# Design review: a minibinder against a Maritimibacter SRPBCC domain-containing protein

Target sequence: MTEPLVSAATLIETNANACYEAFADPTQMCRFWFPRSTGRLETGARVSWFLSDASDAIEIPVRVISAVSGTEIVLDWGDPDAPTRVTFNFEDRDGQTVIRITETGHAGSGDEKLATVLDSQGGFNQLVIAAKAWLEHGVAVDIVSAHVT

Starting binder, 79 residues: DDEDEREARRLLRQIRRLARKYDLLDYRRRRAAASARGDFAEVVRLLAELSREQRWAVRLIAALARRYRRVVRRMEARR

Co-folded model of the target and the binder:
Amino acid sequence: MTEPLVSAATLIETNANACYEAFADPTQMCRFWFPRSTGRLETGARVSWFLSDASDAIEIPVRVISAVSGTEIVLDWGDPDAPTRVTFNFEDRDGQTVIRITETGHAGSGDEKLATVLDSQGGFNQLVIAAKAWLEHGVAVDIVSAHVT
Amino acid sequence: DDEDEREARRLLRQIRRLARKYDLLDYRRRRAAASARGDFAEVVRLLAELSREQRWAVRLIAALARRYRRVVRRMEARR
Repeated sequence: MTEPLVSAATLIETNANACYEAFADPTQMCRFWFPRSTGRLETGARVSWFLSDASDAIEIPVRVISAVSGTEIVLDWGDPDAPTRVTFNFEDRDGQTVIRITETGHAGSGDEKLATVLDSQGGFNQLVIAAKAWLEHGVAVDIVSAHVT
Repeated sequence: DDEDEREARRLLRQIRRLARKYDLLDYRRRRAAASARGDFAEVVRLLAELSREQRWAVRLIAALARRYRRVVRRMEARR
């Protein structure tokens, strides 16, 4: 069995370039995902995503491996010594787009690894729906700072 | 050696600081108990009850803990 793969996908009722730009352009991404970013996703870029607007918010380092406009973004994020790899694919379907997000490379073993993978799967499922709301309706759904008791 | 000992202490300080800052002491205690009895459903439930920011802090702590264990193993191998 290969490594566990996190995978989330949805159909978005707009073109692939618009879907790509929602993630690559921080003025859009910050409306539906991380509230603050230091830059655009471009091949070779090193940016930081922050979990809140607080000055001491958790910083997630992001290294963009590849960014092919309208098609794909590949990045490494999290712990620089043991990042996970996230791939965003934007597949044209007759003027609509299938967004597919995958993540691999989770460190650890046993219950710790599995719990992290399941948590990430839930997060990316929320993300594709938040992206759909933004791209189709211009609605910013807060999935990062939402707290559930 | 001295370098390994300093690194181990640094890593433990970072872990403690993150756990206090993000209010994870109770979570970490309960998670450890659930893991010890093999209760994976409870491990998942405990993680799911955290905020998104807390869950990322848990990931950071896990990474630091893995580095800490590597340093300790290196020190033990030299004895």

The site on this SRPBCC domain-containing protein combined a hydrophobic patch (target L51, I58, I60 and W77), an acidic loop (target D79 and D81) and a helix mixing acidic and nonpolar residues (target G110 to S120). From helix 4 of the starting binder, W56 lay against the patch, R67 paired with the loop, and R55 and R59 paired with target D119. Binder helix 3 rested F40 and L47 on the target helix, while binder helix 1 reached target D56 and I58.

All structures and binding outcomes here came from computed predictions, with nothing measured.

## Round 1

With R59N and R67Y, the variant scored far below the starting design. Both helix 4 arginines had formed salt bridges, R59 with target D119 and R67 with target D79 and D81. Neutral replacements probably gave up useful attraction to this acidic surface, but the variant could not be placed reliably, so its contacts were unknown.

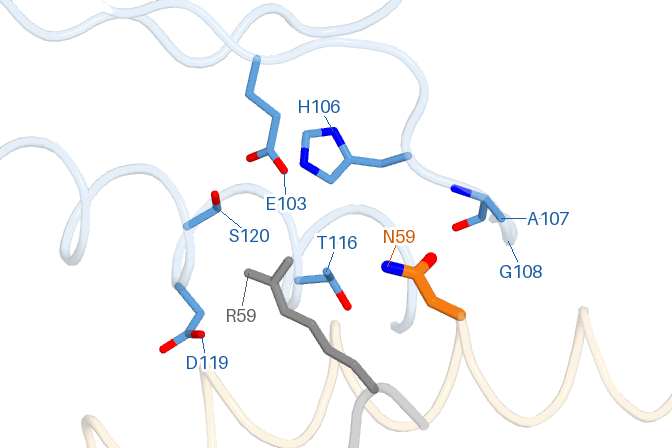
R59N overlaid on the earlier pose near target T116, D119 and S120, with the old side chain gray, the new one orange and target residues blue. Throughout, dashed lines are the polar contacts of just the one model drawn; a bond that most other predictions lack is treated as absent in the text.

## Round 2

F40L and W56F were predicted to be strongly deleterious. In the starting design, F40 on helix 3 covered target D111, L114, A115 and L118, and W56 on helix 4 met the hydrophobic patch. Both substitutions stayed nonpolar but offered less surface to bury, a possible cause that could not be checked without a dependable model of the complex.

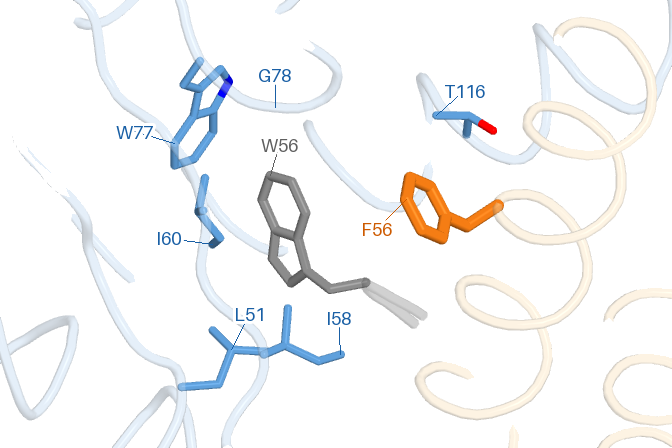
W56F overlaid on the earlier pose, among target L51, I58, I60 and W77.

## Round 3

The predicted effect of R52I and A62W, both on helix 4, was positive, and the variant became the running best. Binder I52 gave up the arginine's hydrogen bond to target Q126 and lay against target V144 and H147. Where alanine had only grazed target E112, the broad W62 ring covered target E112 and A115.

Elsewhere, binder S35, R59 and R70 gained polar contacts with target D111, S120 and D81, respectively, while binder F40 left target L114, A115 and L118. Added burial may have helped, though neither substitution was tested alone.

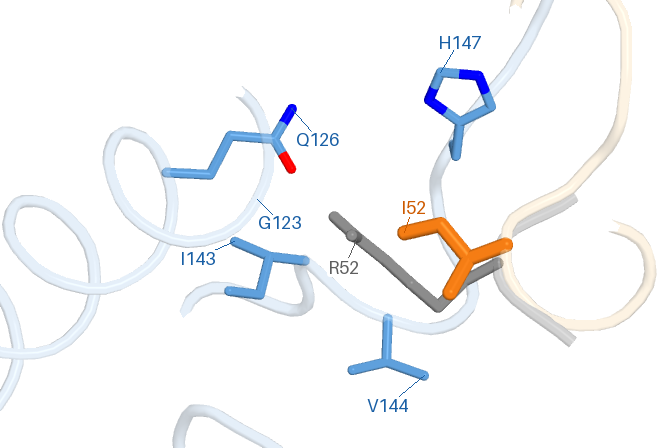
R52I beside target Q126, V144 and H147.

## Round 4

K21H and S35K made the design less likely to bind, by the model, and were dropped. On helix 1, H21 hydrogen-bonded to target D56 but lacked the lysine's salt bridge. On helix 2, K35 replaced a hydrogen bond to target D111 with a salt bridge. Binder R66 also lost its pairing with target D79, so the new ion pair may not have covered the losses.

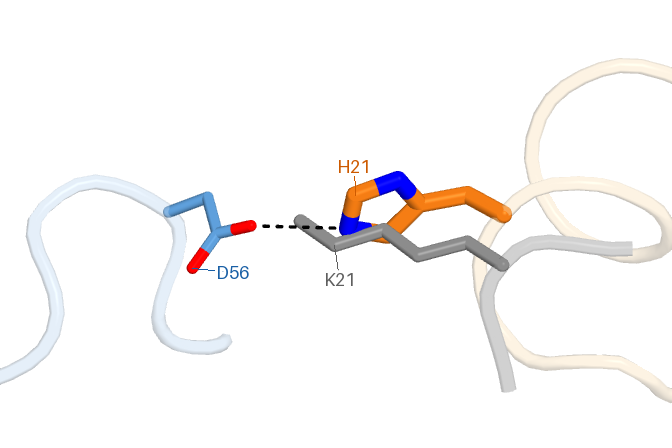
K21H next to target D56.

## Round 5

A48N with W62H scored far below the running best. Binder A48, on helix 3, had only brushed target T149, whereas W62 had rested on target E112 and A115. Shrinking that ring to a more polar histidine seemed the likelier cause, but no reliable binding arrangement emerged to confirm it.

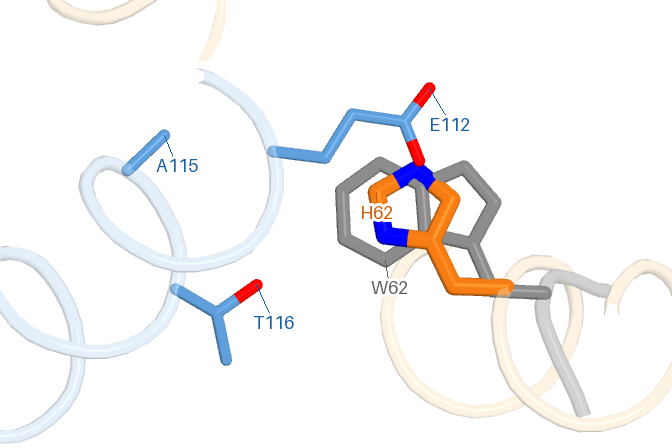
W62H with target E112, A115 and T116.

## Round 6

For I52F and R67D, the predicted effect was strongly negative. Binder I52 had contacted target V144 and H147, and R67 had bridged to target D79 and D81. The new complex was too uncertain to interpret, but an aspartate facing that acidic loop would be expected to turn attraction into repulsion. The phenylalanine's share could not be separated.

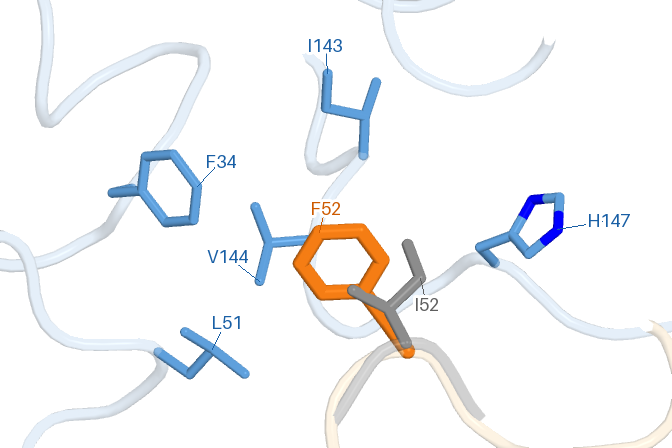
I52F near target F34, L51, V144 and H147.

## Round 7

W62N and A63Y left the design far less likely to bind, by the model. These helix 4 neighbours had touched different features, W62 the target helix and A63 target D79. Asparagine may have offered too little surface, and tyrosine may have crowded the loop. Both ideas remained inferences because the variant's placement was uncertain.

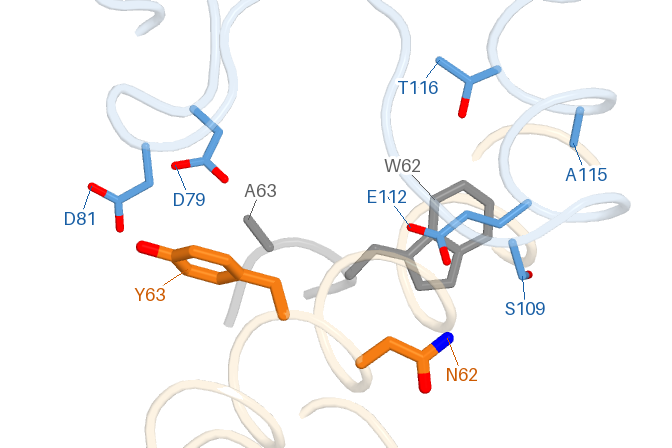
A63Y and W62N overlaid on the earlier pose, near target D79, D81, E112 and A115.

## Round 8

Together, I52K and R59K were predicted to be neutral, and the running best stayed unchanged. Binder K52 touched target V144 and restored the hydrogen bond to target Q126. K59 kept the salt bridge to target D119 but lost contact with target T116 and S120, and binder R66 and R70 lost their bridges to the acidic loop. Unlike the asparagine of round 1, lysine preserved the charge at position 59, which may explain the tolerance.

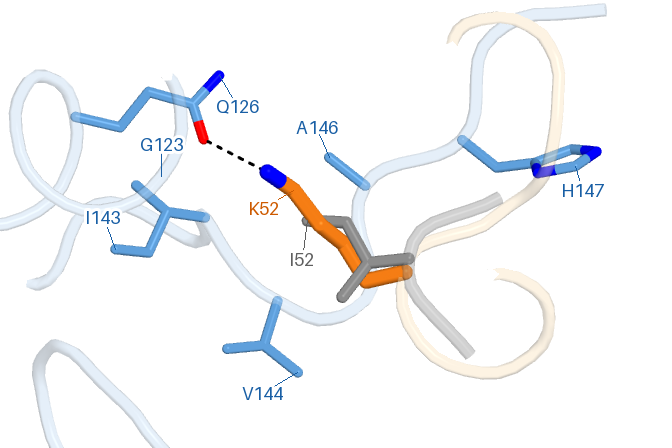
I52K alongside target Q126, V144 and H147.

## Round 9

The variant carrying S35R, L47F and I52Y scored above the running best and replaced it. On helix 2, R35 formed a salt bridge with target D111 where serine had made a hydrogen bond. On helix 3, the larger F47 reached target D119 as well as A115. Binder Y52 kept target V144, while the contact with target H147 passed to binder S51.

Binder R31 also gained a bridge to target E112, and binder V43 met target D111. Fuller coverage of the target helix, with matching charge, plausibly explained the gain, but the credit belonged to all three substitutions jointly.

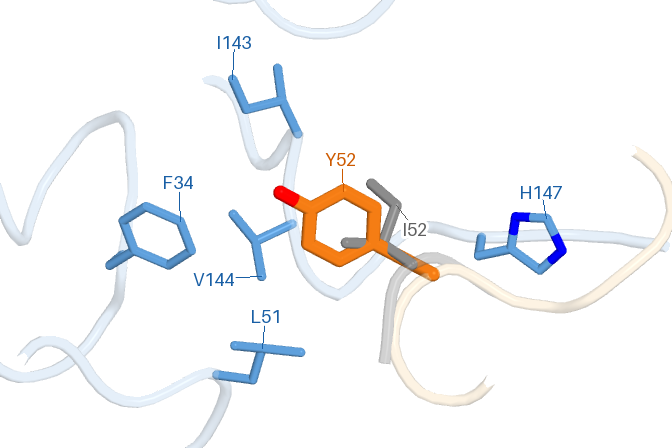
I52Y among target F34, L51, V144 and H147.

## Round 10

E53D and R67F, both on helix 4, had a large negative predicted effect. Binder E53 had leaned on target L51, which the shorter aspartate hardly reached. F67 only skimmed target D81 and could not replace the arginine's bridges to target D79 and D81. As in rounds 1 and 6, the result suggested a need for positive charge here, although R67 was never changed alone.

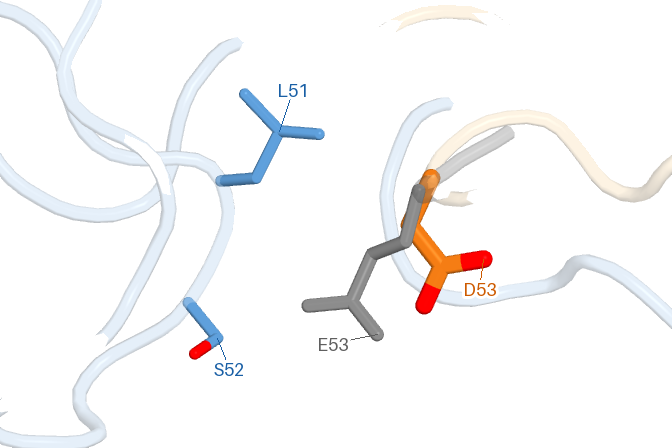
E53D beside target L51 and S52.

## Round 11

A57I and W62H were predicted to be highly deleterious. Binder A57, on helix 4, had been at the edge of contact with target I58, while W62 spanned target E112, A115 and T116. No trustworthy arrangement was found for the variant. Histidine at 62 had now fared badly with different partners, strengthening the inference that the large indole mattered.

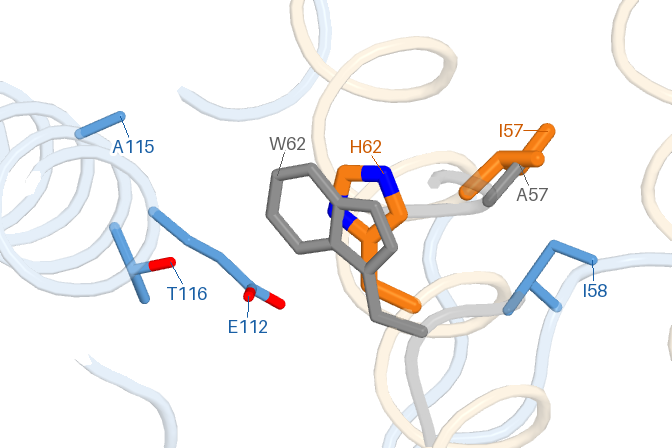
W62H and A57I with target I58, E112, A115 and T116.

## Round 12

With S51G and R55V, the design scored far below the running best. Glycine in the loop before helix 4 largely gave up the serine's contact with target H147. Binder V55 still touched target D119 but could not pair with its charge, and binder R59 lost its bridge to that residue too. Leaving the carboxylate without these partners was a likely cost, perhaps compounded by a more flexible loop.

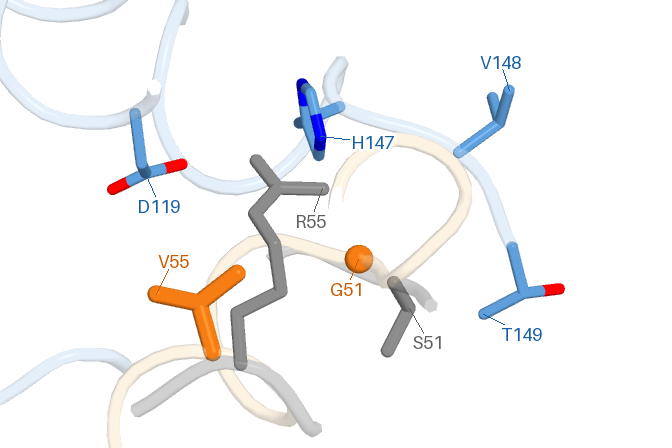
R55V and S51G near target D119, H147 and T149.

## Round 13

R31G, E49Q and A65E scored about level with the running best and were not carried forward. G31 on helix 2 lost the salt bridges to target D111 and E112, Q49 on helix 3 stayed marginal near target T149, and E65 on helix 4 brought a like charge close to target E112. Binder F40 gained contact with target D111. These mostly unfavorable-looking changes did not explain the level result, which suggested that the R31 bridges were dispensable.

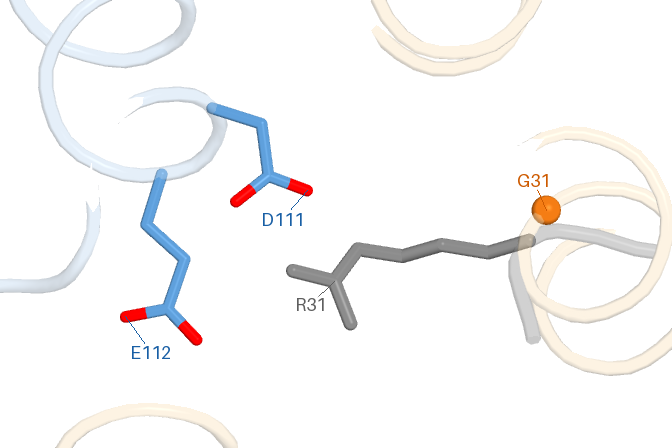
R31G opposite target D111 and E112.

## Round 14

By the model, F47V and A63K made binding much less likely. Binder F47 had lain across target A115 and D119, and A63 sat against target D79. Valine may have been too short, and lysine, despite its complementary charge, may have been too bulky, like the tyrosine of round 7. The predicted complex was too doubtful to settle either point.

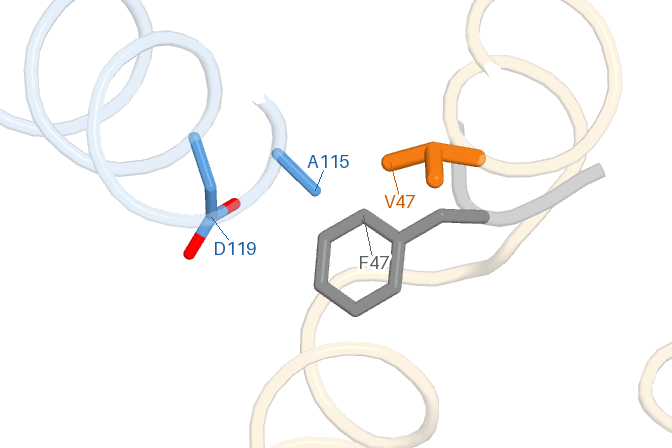
F47V with target A115 and D119.

## Round 15

The predicted effect of F40H, Y52D and W62R was strongly negative. Binder H40 gained a hydrogen bond to target D111, and R62 gained one to target T116 while losing the tryptophan's contact with target A115. Binder D52 left target V144 and placed negative charge near target D119. Binder R31 and R35 also lost their bridges to target D111. The new hydrogen bonds apparently could not offset repulsion and lost contacts.

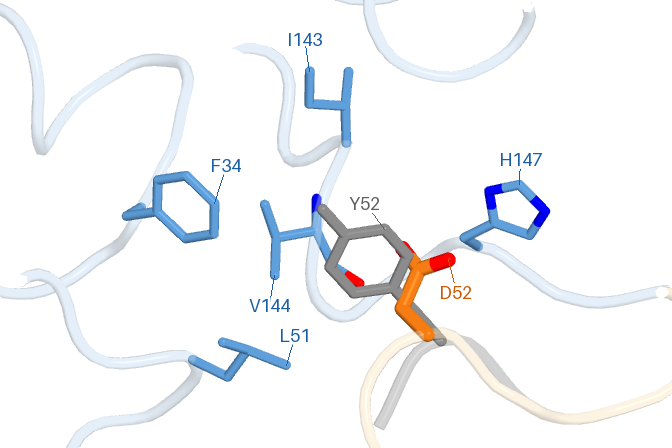
Y52D near target F34, L51, V144 and H147.

## Round 16

Y27F and A48S were predicted to be beneficial, giving a new running best. Neither position, on helices 2 and 3 respectively, held a steady contact with the target before or after. Elsewhere, binder R35 gained a hydrogen bond to target S109, and binder F40 settled against target G110 and D111. A small shift of the binder's helices was possible, but direct contacts did not explain the gain.

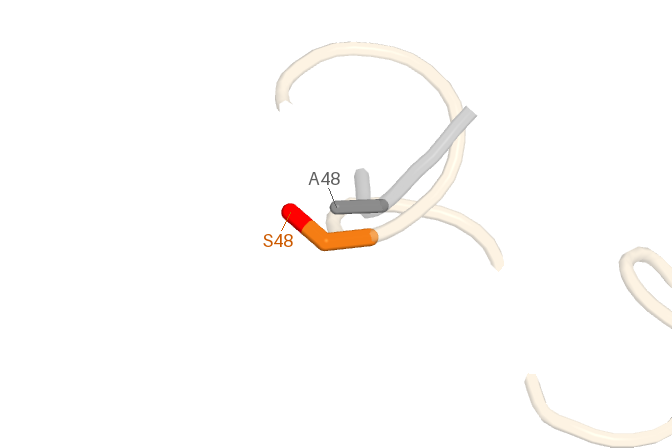
A48S, with no target residue close enough to be drawn.

## Round 17

R35Y with V44Q scored far below the new running best. Binder Y35 still touched target D111 but lost both the salt bridge to it and the hydrogen bond to target S109. On helix 3, V44 had nestled against target L114, A115 and L118, a nonpolar surface that glutamine scarcely engaged. Binder R31 and F40 also lost contacts, suggesting a poorer fit along the target helix in both charge and packing.

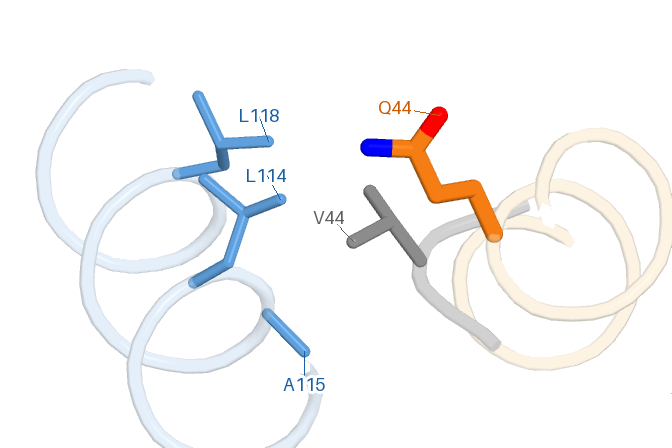
V44Q facing target L114, A115 and L118.

## Round 18

F47I, Y52F and A57V were predicted to be severely deleterious. Some packing increased: binder F52 added target F34 and L51, and V57 closed on target I58. However, I47 hardly reached target A115 and lost target D119, while binder R35, F40 and V43 lost contacts around the start of the target helix. Those losses may have outweighed the gains. As with valine in round 14, a branched side chain at 47 seemed a poor replacement for the ring.

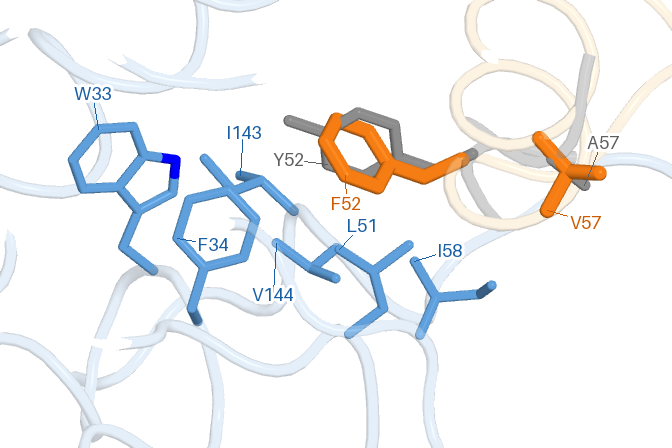
Y52F and A57V among target F34, L51, I58 and V144.

## Round 19

With R35M and W56F, the design was far less likely to bind, by the model. Binder M35 stayed against target D111 without the arginine's salt bridge or its hydrogen bond to target S109. F56 retained target L51, I58 and I60 but fell short of target W77, and binder R66 lost its bridge to target D79. Incomplete filling of the hydrophobic patch would also fit round 2, although the lost charge at 35 could have contributed.

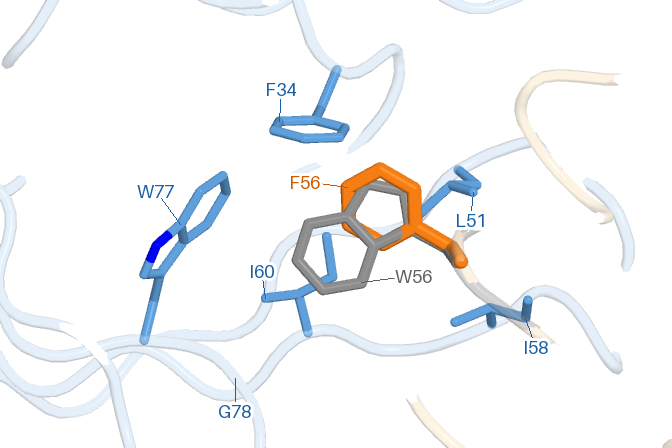
W56F with target L51, I58, I60 and W77.

## The final design

The overall best was the round 16 design, which scored far above the start and had a confidently predicted interface. Relative to the start, it carried Y27F, S35R, L47F, A48S, R52Y and A62W.

Final sequence: DDEDEREARRLLRQIRRLARKYDLLDFRRRRAAARARGDFAEVVRLFSELSYEQRWAVRLIWALARRYRRVVRRMEARR

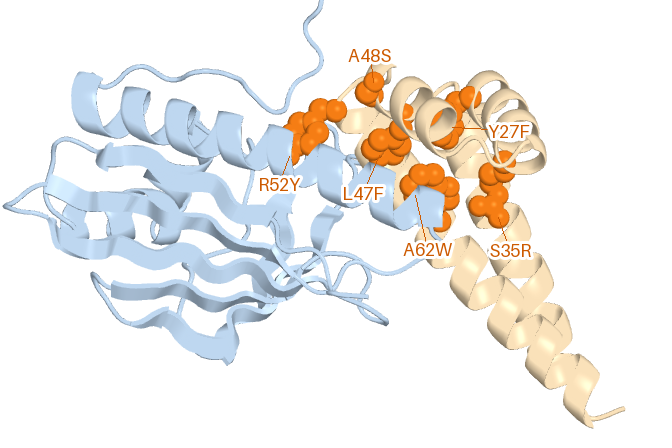
The whole final complex, with the target pale blue, the binder pale orange and side chains that differ from the start as orange spheres.

## What this target wants from a binder

Because substitutions always came in groups, preferences at single positions remained inferences. The predictions favored positive charge facing the target's acidic residues: binder R35 at target D111, binder R55 and R59 at target D119, and binder R67, flanked by R66 and R70, at the loop bearing target D79 and D81. Lysine appeared tolerable at binder position 59, and binder R31 appeared optional.

They also favored large aromatic side chains on the nonpolar surfaces: binder W56 reaching target W77, and binder F47 and W62 around target A115. Nonpolar binder V44 suited target L114 and L118, and a small residue seemed preferred at binder position 63. Binder position 52 was more permissive, with isoleucine, lysine and tyrosine all touching target V144 in level or improved designs, although both variants with phenylalanine there scored far lower.

The predictions argued against designs that shrank the binder's rings at 47, 56 or 62, removed the positive charge at 35, 55, 59 or 67, enlarged 63, made 44 polar, or placed aspartate at 52 or 67. An extra hydrogen bond or hydrophobic contact elsewhere did not rescue such designs.